# Mutating a nanobody against a peptidase S24/S26 domain protein

The starting design was a nanobody (VHH) modelled against the strands and nearby loops of a peptidase S24/S26A/S26B/S26C domain-containing protein from Pseudomonadota.

Target sequence: MINVGSDHVLIDRMLVAEPSRTVIISIKGDSMMDAGLIDGDNIVVKREEIYKSGDIVVAIVDGDFTVKYLAKDAQGFYLKPGNQAYDDIRAKQEMKIFGLVTGSFRVY

Starting nanobody: QVQLVETGGGLVQAGGSLRLSCVASGGTFSIYVAGWFRQAPGKERDFVAGIIWDIGSTYYQDSVKGRFTISRDNAKNTVYLQMNSLKPEDTAVYYCKALLSELSSLGPANFVWGRGTLVTVSS

The predicted pose of the binder on its target:
């Protein structure tokens, strides 16, 4: 629900343009620190049909959800962490992109 | 609280078939992804099959491809696992898992697990 006041900025409209295609997910871990995402952040995930290299995505890799950069090389698409402590990921079986991360917010 | 309840487990001979059902209930909610996991005695819980709810896109562990089929019925909030050509190695407790959000809540979507249903495949 979006509530509109005459003198207020409506943050939900800034983050969620298409509510029916959007889900909010809490993240765990620190593999995307370079993108400003930390443990406990909430990410705004929009379901898209097309994704490109450089997107931050929620992907399903061997049944597990993960948030990473989508990257591409001569061998195809793979997932790249935003943290040097972690390795790039290629799925053993299938990689499914669940959605595009379009924003995030943090509750103190 | 939304709950997931699995049914359809039981004892079956090798080469046989079973159909598992997982019903989500307990309020008004949206399901985004659902799947099946299994845990054999003394082993960790392993992924079996999953489905992305809105588009119906499916994905499987290699060991079950061609034998198992995941599907969903949106009107019944139910995900199914049709298991064919069962092997003794498929013996496990099968768990349903879903990513869902309650429409009466403004919070983030959550993962919910079912309690499991035992599948035993005998020689």
């Amino acid at each position: 629900m979006i509530n509109v006041g005459s003198d207020h900025v409506l943050i939900d409209r800034m983050l969620v343009a298409e509510p029916s295609r959007t889900v909010i997910i809490s993240i765990k871990g620190d593999s995307m620190m370079d993108a400003g995402l930390i443990d406990g952040d909430n990410i705004v995930v929009k379901r898209e049909e097309i994704y490109k290299s450089g997107d931050i995505v929620v992907a399903i890799v061997d049944g597990d959800f993960t948030v990473k950069y989508l990257a591409k090389d001569a061998q195809g698409f793979y997932l790249k962490p935003g943290n040097q402590a972690y390795d790039d990921i290629r799925a053993k079986q299938e990689m499914k992109i669940f959605g595009l991360v379009t924003g995030s917010f943090r509750v103190y | 609280q939304v709950q997931l309840v699995e049914t359809g487990g039981g004892l079956v001979q090798a080469g046989g078939s079973l159909r598992l059902s997982c019903v989500a209930s307990g309020g008004t909610f949206s399901i985004y992804v659902a799947g099946w996991f299994r845990q054999a005695p003394g082993k960790e819980r392993d992924f079996v099959a999953g489905i992305i709810w809105d588009i119906g896109s499916t994905y499987y562990q290699d060991s079950v491809k061609g034998r198992f089929t995941i599907s969903r019925d949106n009107a019944k909030n139910t995900v199914y696992l049709q298991m064919n050509s069962l092997k003794p190695e498929d013996t496990a407790v099968y768990y349903c898992k879903a990513l869902l959000s309650e429409l009466s809540s403004l919070g983030p979507a959550n993962f919910v697990w079912g309690r499991g249903t035992l599948v035993t495949v005998s020689s």

All structures and binding effects here come from computation; none was observed experimentally. Numbering is sequential along each chain and follows no antibody scheme.

The binder's Y32 and V33 (CDR1), with L99 and F111 (CDR3), covered a hydrophobic patch formed by target V23, F65 and F98. Also in CDR3, P108 lay against target I24 and I25, while A109 hydrogen-bonded to I24, backbone to backbone. In CDR2, I52 and Y59 rested on target I60, D54 formed a salt bridge with target R47, and S57 hydrogen-bonded to target K96.

Each trial mutated the best design so far, called the parent.

## Trial 1: S57→N

S57→N in CDR2 was expected to hurt badly. Serine had hydrogen-bonded to target K96, but with asparagine no reliable complex emerged. Asparagine can also accept hydrogen bonds, so the old contact does not explain the size of the loss.

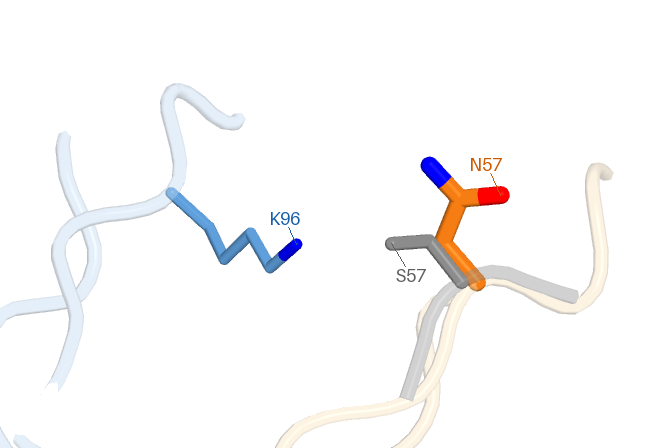
S57→N beside target K96, with the old side chain gray, the new one orange and target residues blue. The close-ups each come from a single predicted structure, whose polar contacts are dashed; the text counts only contacts that most of the models share.

## Trial 2: P108→Y

With P108→Y in CDR3, predicted affinity rose. Proline had touched target I24 and I25, whereas tyrosine lay against I24, N42 and F105. Binder G107 also gained a backbone hydrogen bond with target I24, and binder Y59 a contact with target E94. The larger ring probably covered more surface, and losing proline may have let the loop settle against the strand. This became the parent.

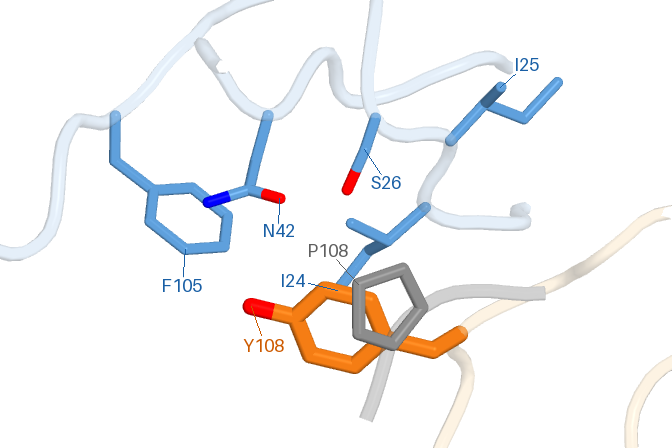
P108→Y with target I24, I25, S26, N42 and F105.

## Trial 3: D54→H + I55→V + F111→L

D54→H + I55→V + F111→L scored far below the parent. No dependable pose was found. In the parent, D54 paired with target R47, I55 only grazed that arginine, and F111 lay on target F65. Giving up either the charge or the aromatic ring could have been costly, but their effects cannot be separated here.

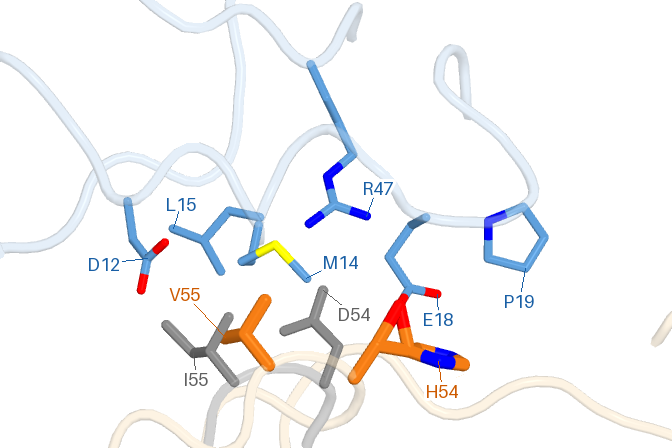
D54→H and I55→V with target residues including E18, P19 and R47.

## Trial 4: S57→D

S57→D left predicted binding essentially unchanged. The hydrogen bond to target K96 became a salt bridge. Aspartate complements lysine, but the cost of stripping water from charged groups may have offset the attraction. The parent kept its serine.

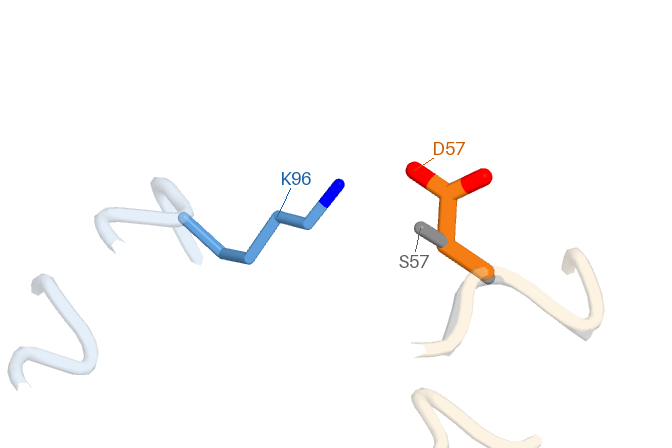
S57→D beside target K96.

## Trial 5: L106→N + G107→Y + Y108→R

The CDR3 combination L106→N + G107→Y + Y108→R scored about level with the parent and was not kept. N106 brushed target I24, where leucine had made no lasting contact. Y107 preserved the backbone bond to I24 and added packing against target P19 and I24. R108 exchanged the tyrosine's packing for hydrogen bonds to target S26 and N42. Gains and losses may have cancelled.

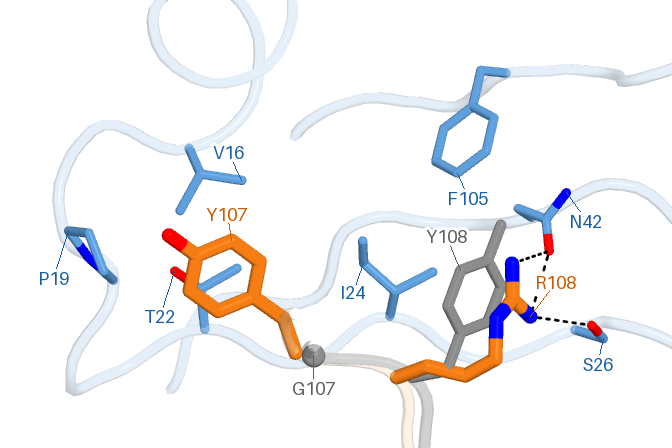
G107→Y and Y108→R with target P19, I24, S26, N42 and F105.

## Trial 6: I52→T

Predicted affinity fell sharply with I52→T in CDR2. The parent's isoleucine leaned on target K96, while the variant could not be placed with confidence. Threonine is shorter and more polar, so it probably made a poorer partner for the lysine's hydrocarbon stem.

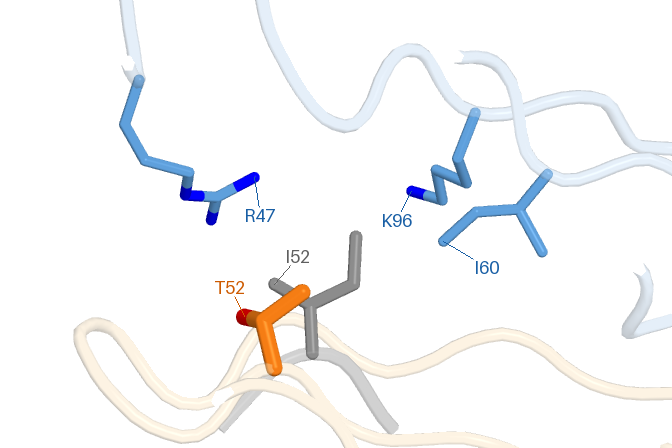
I52→T with target R47, I60 and K96.

## Trial 7: Y59→D

Y59→D was expected to reduce affinity greatly. The CDR2 tyrosine had spanned target I60, E94 and K96. Aspartate gave up that packing and put a negative charge near the target's D62, a likely source of repulsion. Binder Y60 also lost its backbone hydrogen bond to target E94, and binder Y108 its packing on target N42.

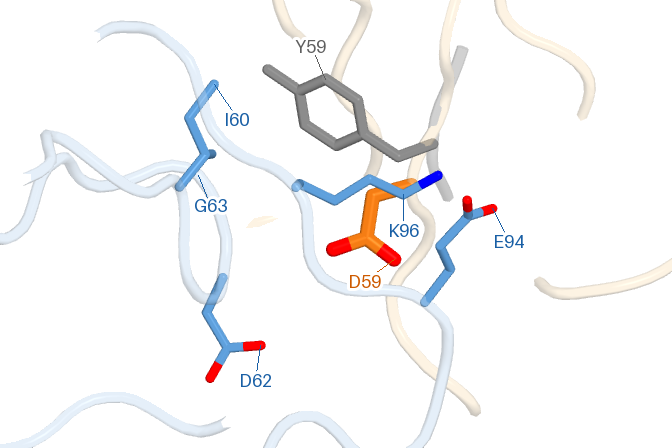
Y59→D with target I60, D62, G63, E94 and K96.

## Trial 8: D54→P + Y59→F + G107→L

Predicted binding was severely reduced by D54→P + Y59→F + G107→L. No convincing pose remained. Proline removed the charge facing target R47, phenylalanine kept the ring at 59 without its hydroxyl, and leucine added bulk beside target I24. The lost salt bridge is a plausible cause, though no mutation was isolated.

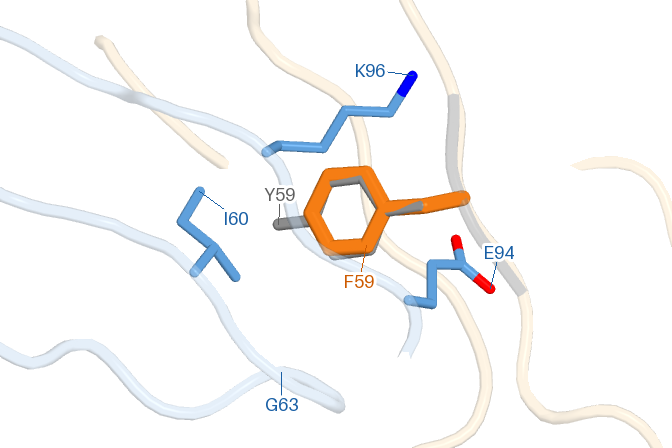
Y59→F with target I60, G63, E94 and K96, the variant overlaid on the earlier design's pose.

## Trial 9: D54→Y

On its own, D54→Y scored far below the parent. A neutral ring replaced the carboxylate paired with target R47, and the complex could no longer be modelled reliably. This suggests that the salt bridge was an anchor, and that its loss could have been enough to account for trials 3 and 8.

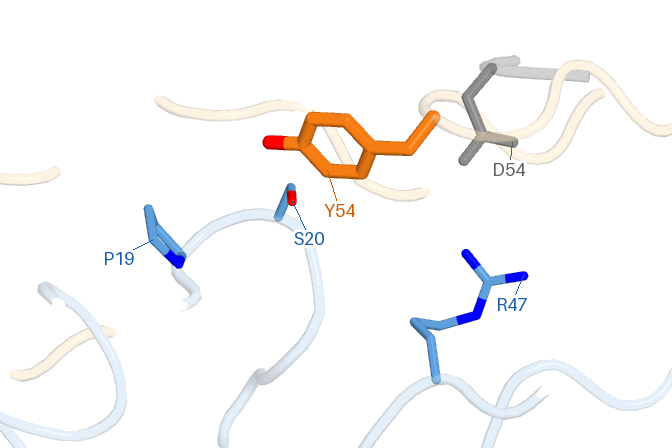
D54→Y with target P19, S20 and R47.

## Trial 10: S57→R

S57→R brought a steep fall in predicted affinity. Arginine lay along target K96, replacing a hydrogen bond with a probably repulsive meeting of positive charges. Binder Y59 and Y60 both lost their contacts with target E94. A new hydrogen bond from the binder's D62 to target Q93 apparently did not compensate.

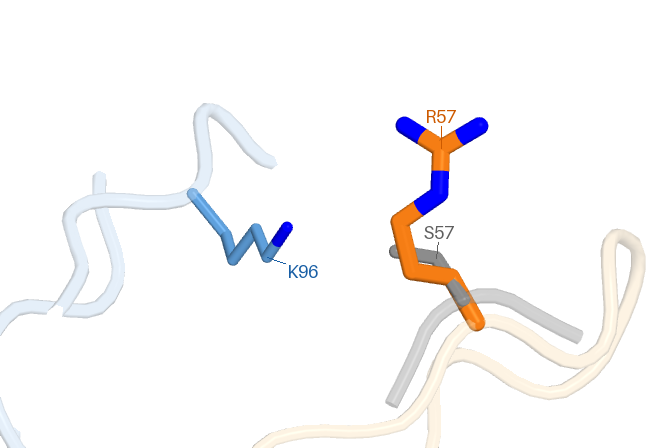
S57→R beside target K96.

## Trial 11: S57→Y

S57→Y was expected to hurt. Tyrosine traded the hydrogen bond to target K96 for packing against it, and hydrogen-bonded to target E94. However, binder Y59 came off both residues, and binder V33 lost target I60. The new ring seems to have displaced useful neighbors.

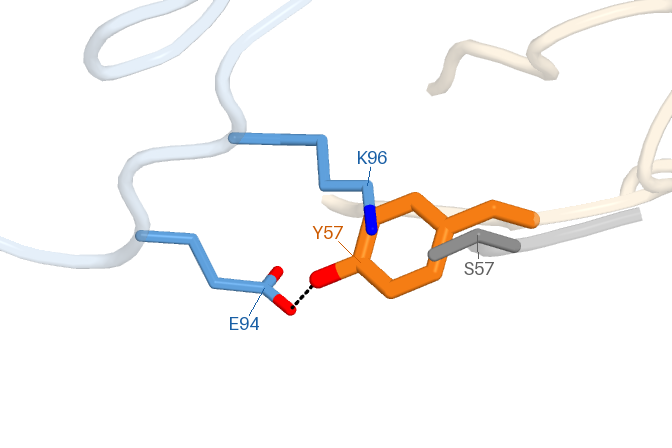
S57→Y with target E94 and K96.

## Trial 12: L99→R

With L99→R in CDR3, predicted binding was heavily reduced. Leucine had nestled against target F65 and F98, and the arginine variant yielded no trustworthy pose. Burying a long, charged side chain in this hydrophobic patch was probably too costly.

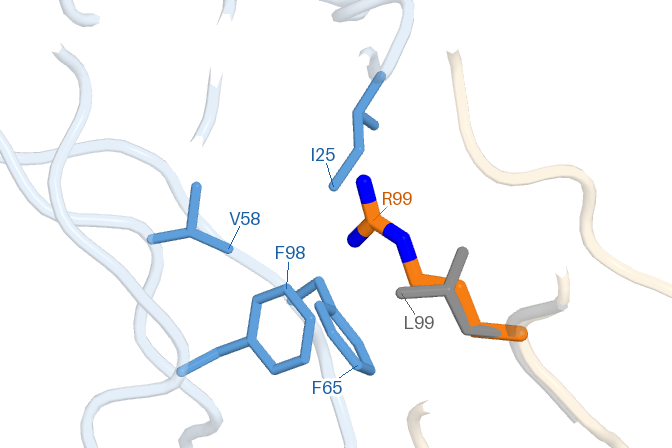
L99→R with target I25, V58, F65 and F98, the variant overlaid on the earlier design's pose.

## Trial 13: Y32→S + D54→W + I55→H

Y32→S + D54→W + I55→H scored far below the parent. S32 still touched target F98 but no longer V23. W54 lay against target R47 and F98 without a salt bridge, and H55 lost the faint contact with R47. Binder V33 also left target I60, and binder I52 left target K96. Blame cannot be divided, but the result fitted a need for negative charge at 54.

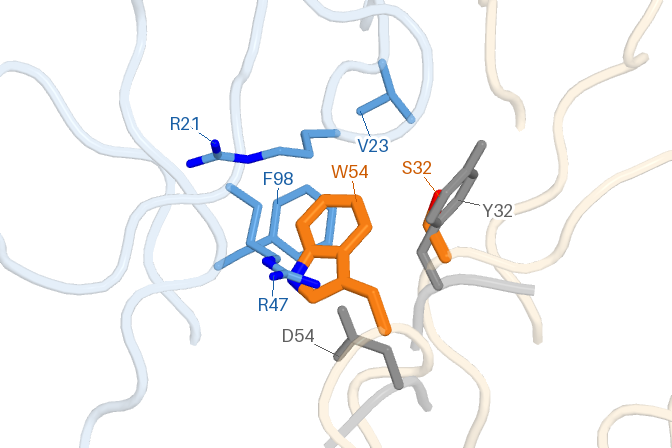
D54→W and Y32→S with target R21, V23, R47 and F98.

## Trial 14: E102→P

Predicted binding was effectively unchanged by E102→P. Neither side chain made lasting contact with the target, which probably explains why this CDR3 position tolerated such different chemistry. The mutation was not carried forward.

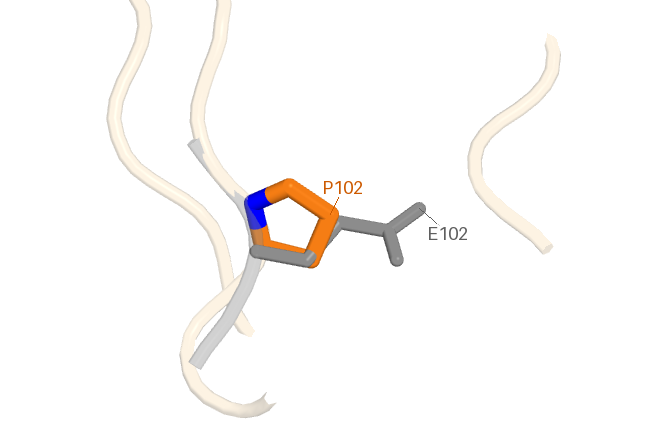
E102→P, with no target residue near enough to draw.

## Trial 15: I55→G + S57→Y + G107→L

I55→G + S57→Y + G107→L was expected to reduce affinity. G55 lost the light touch on target R47. L107 kept the backbone bond to target I24 and added packing on V16 and I24. Y57 again met target E94 and K96, with the same losses at binder V33 and Y59 as in trial 11. The tyrosine may therefore explain the drop, which the other mutations did not reverse.

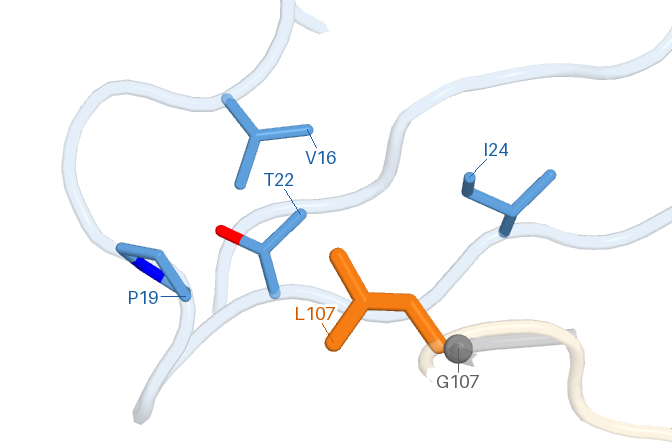
G107→L with target V16, P19, T22 and I24.

## Trial 16: Y32→L + S57→D + L100→I

With Y32→L + S57→D + L100→I, predicted binding was improved. L32 covered target V23 and F98, as tyrosine had. D57 formed a salt bridge with target K96 and also packed against it. I100, like the leucine before it, had no steady partner on the target.

Since S57→D alone had been neutral, the gain may have come from a better hydrophobic fit at 32, an indirect effect on CDR3, or the combination. The contacts do not settle it. All three mutations entered the new parent.

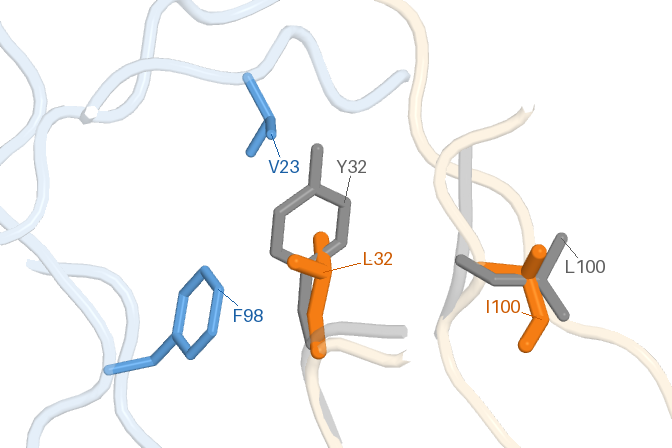
Y32→L and L100→I with target V23 and F98.

## Trial 17: V33→I + L99→I + F111→M

Predicted affinity fell with V33→I + L99→I + F111→M. I33 retained target I60, F65 and F98, but I99 lost F98 and M111 lost F65. Binder L32 gained target F65, and binder K97 paired with target D64. Meanwhile, binder Y59 and K65 lost target E94, and binder D57 stopped packing on target K96. Shape evidently mattered, since all three replacements were still hydrophobic, though none can be singled out.

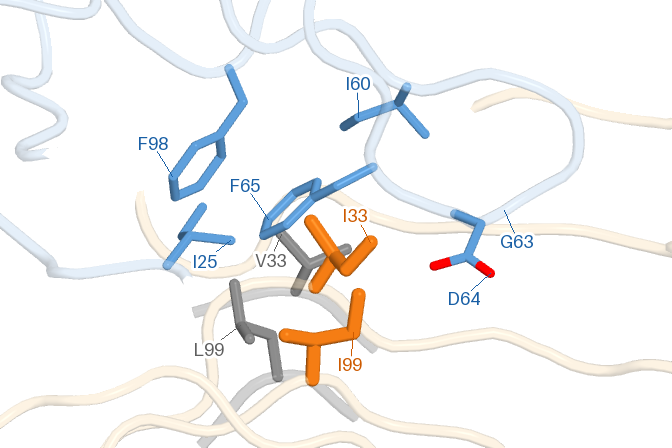
V33→I and L99→I with target residues including I60, F65 and F98.

## Trial 18: G107→T + Y108→R + F111→R

G107→T + Y108→R + F111→R was expected to hurt substantially. T107 kept the backbone bond to target I24 and added a hydrogen bond to the backbone of T22. R108 still hydrogen-bonded to target N42 but lacked the tyrosine's packing. R111 left target F65 for the backbone of S26. Binder L99 also lost target F98, and binder A109 lost target V23.

The new polar contacts apparently could not replace hydrophobic ones. R108 had been tolerated in trial 5, which casts suspicion on F111→R, although the accompanying mutations differed.

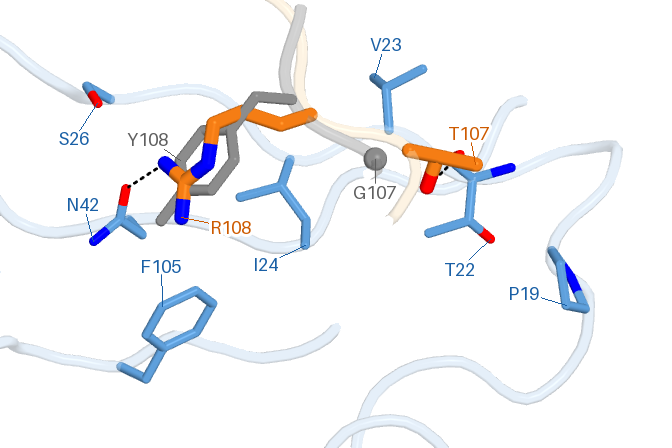
Y108→R and G107→T with target residues including T22, I24, S26, N42 and F105.

## The final design and what this target wants

The best design came from trial 16 and carried Y32→L + S57→D + L100→I + P108→Y. It scored far above the start, with a moderately confident predicted interface.

Final nanobody: QVQLVETGGGLVQAGGSLRLSCVASGGTFSILVAGWFRQAPGKERDFVAGIIWDIGDTYYQDSVKGRFTISRDNAKNTVYLQMNSLKPEDTAVYYCKALISELSSLGYANFVWGRGTLVTVSS

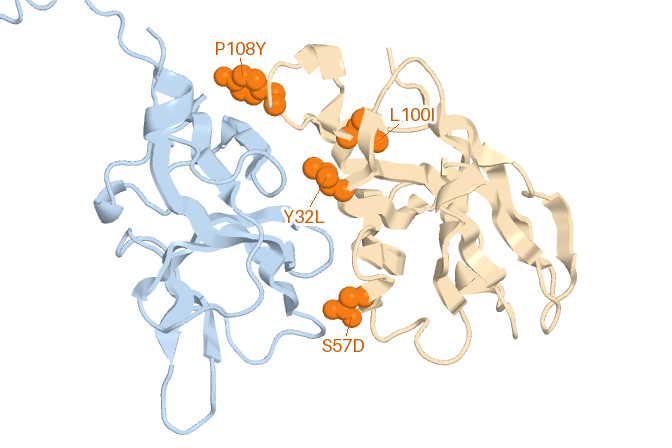
The final complex, with the target pale blue, the binder pale orange and side chains that differ from the start as orange spheres.

The predictions favor close-fitting hydrophobic side chains over target V23, I60, F65 and F98, supplied here by binder L32, V33, L99 and F111. They also favor CDR3 backbone pairing with target I24, supported by a tyrosine at binder 108 reaching target N42. Binder 107 kept its backbone bond with several different side chains, and 102 tolerated proline.

In CDR2, they favor an aspartate at 54 facing target R47, an isoleucine at 52, and a tyrosine at 59 across target I60, E94 and K96. Binder 57 did best as serine or aspartate beside target K96.

The changes to avoid, on these predictions, are removing the acid at binder 54, making 52 smaller and polar, and placing asparagine or a bulky residue at 57. Like charges near target K96 or D62 were also disfavored, as was arginine in the hydrophobic patch. New contacts were no guarantee of better predicted binding, especially when they displaced existing packing.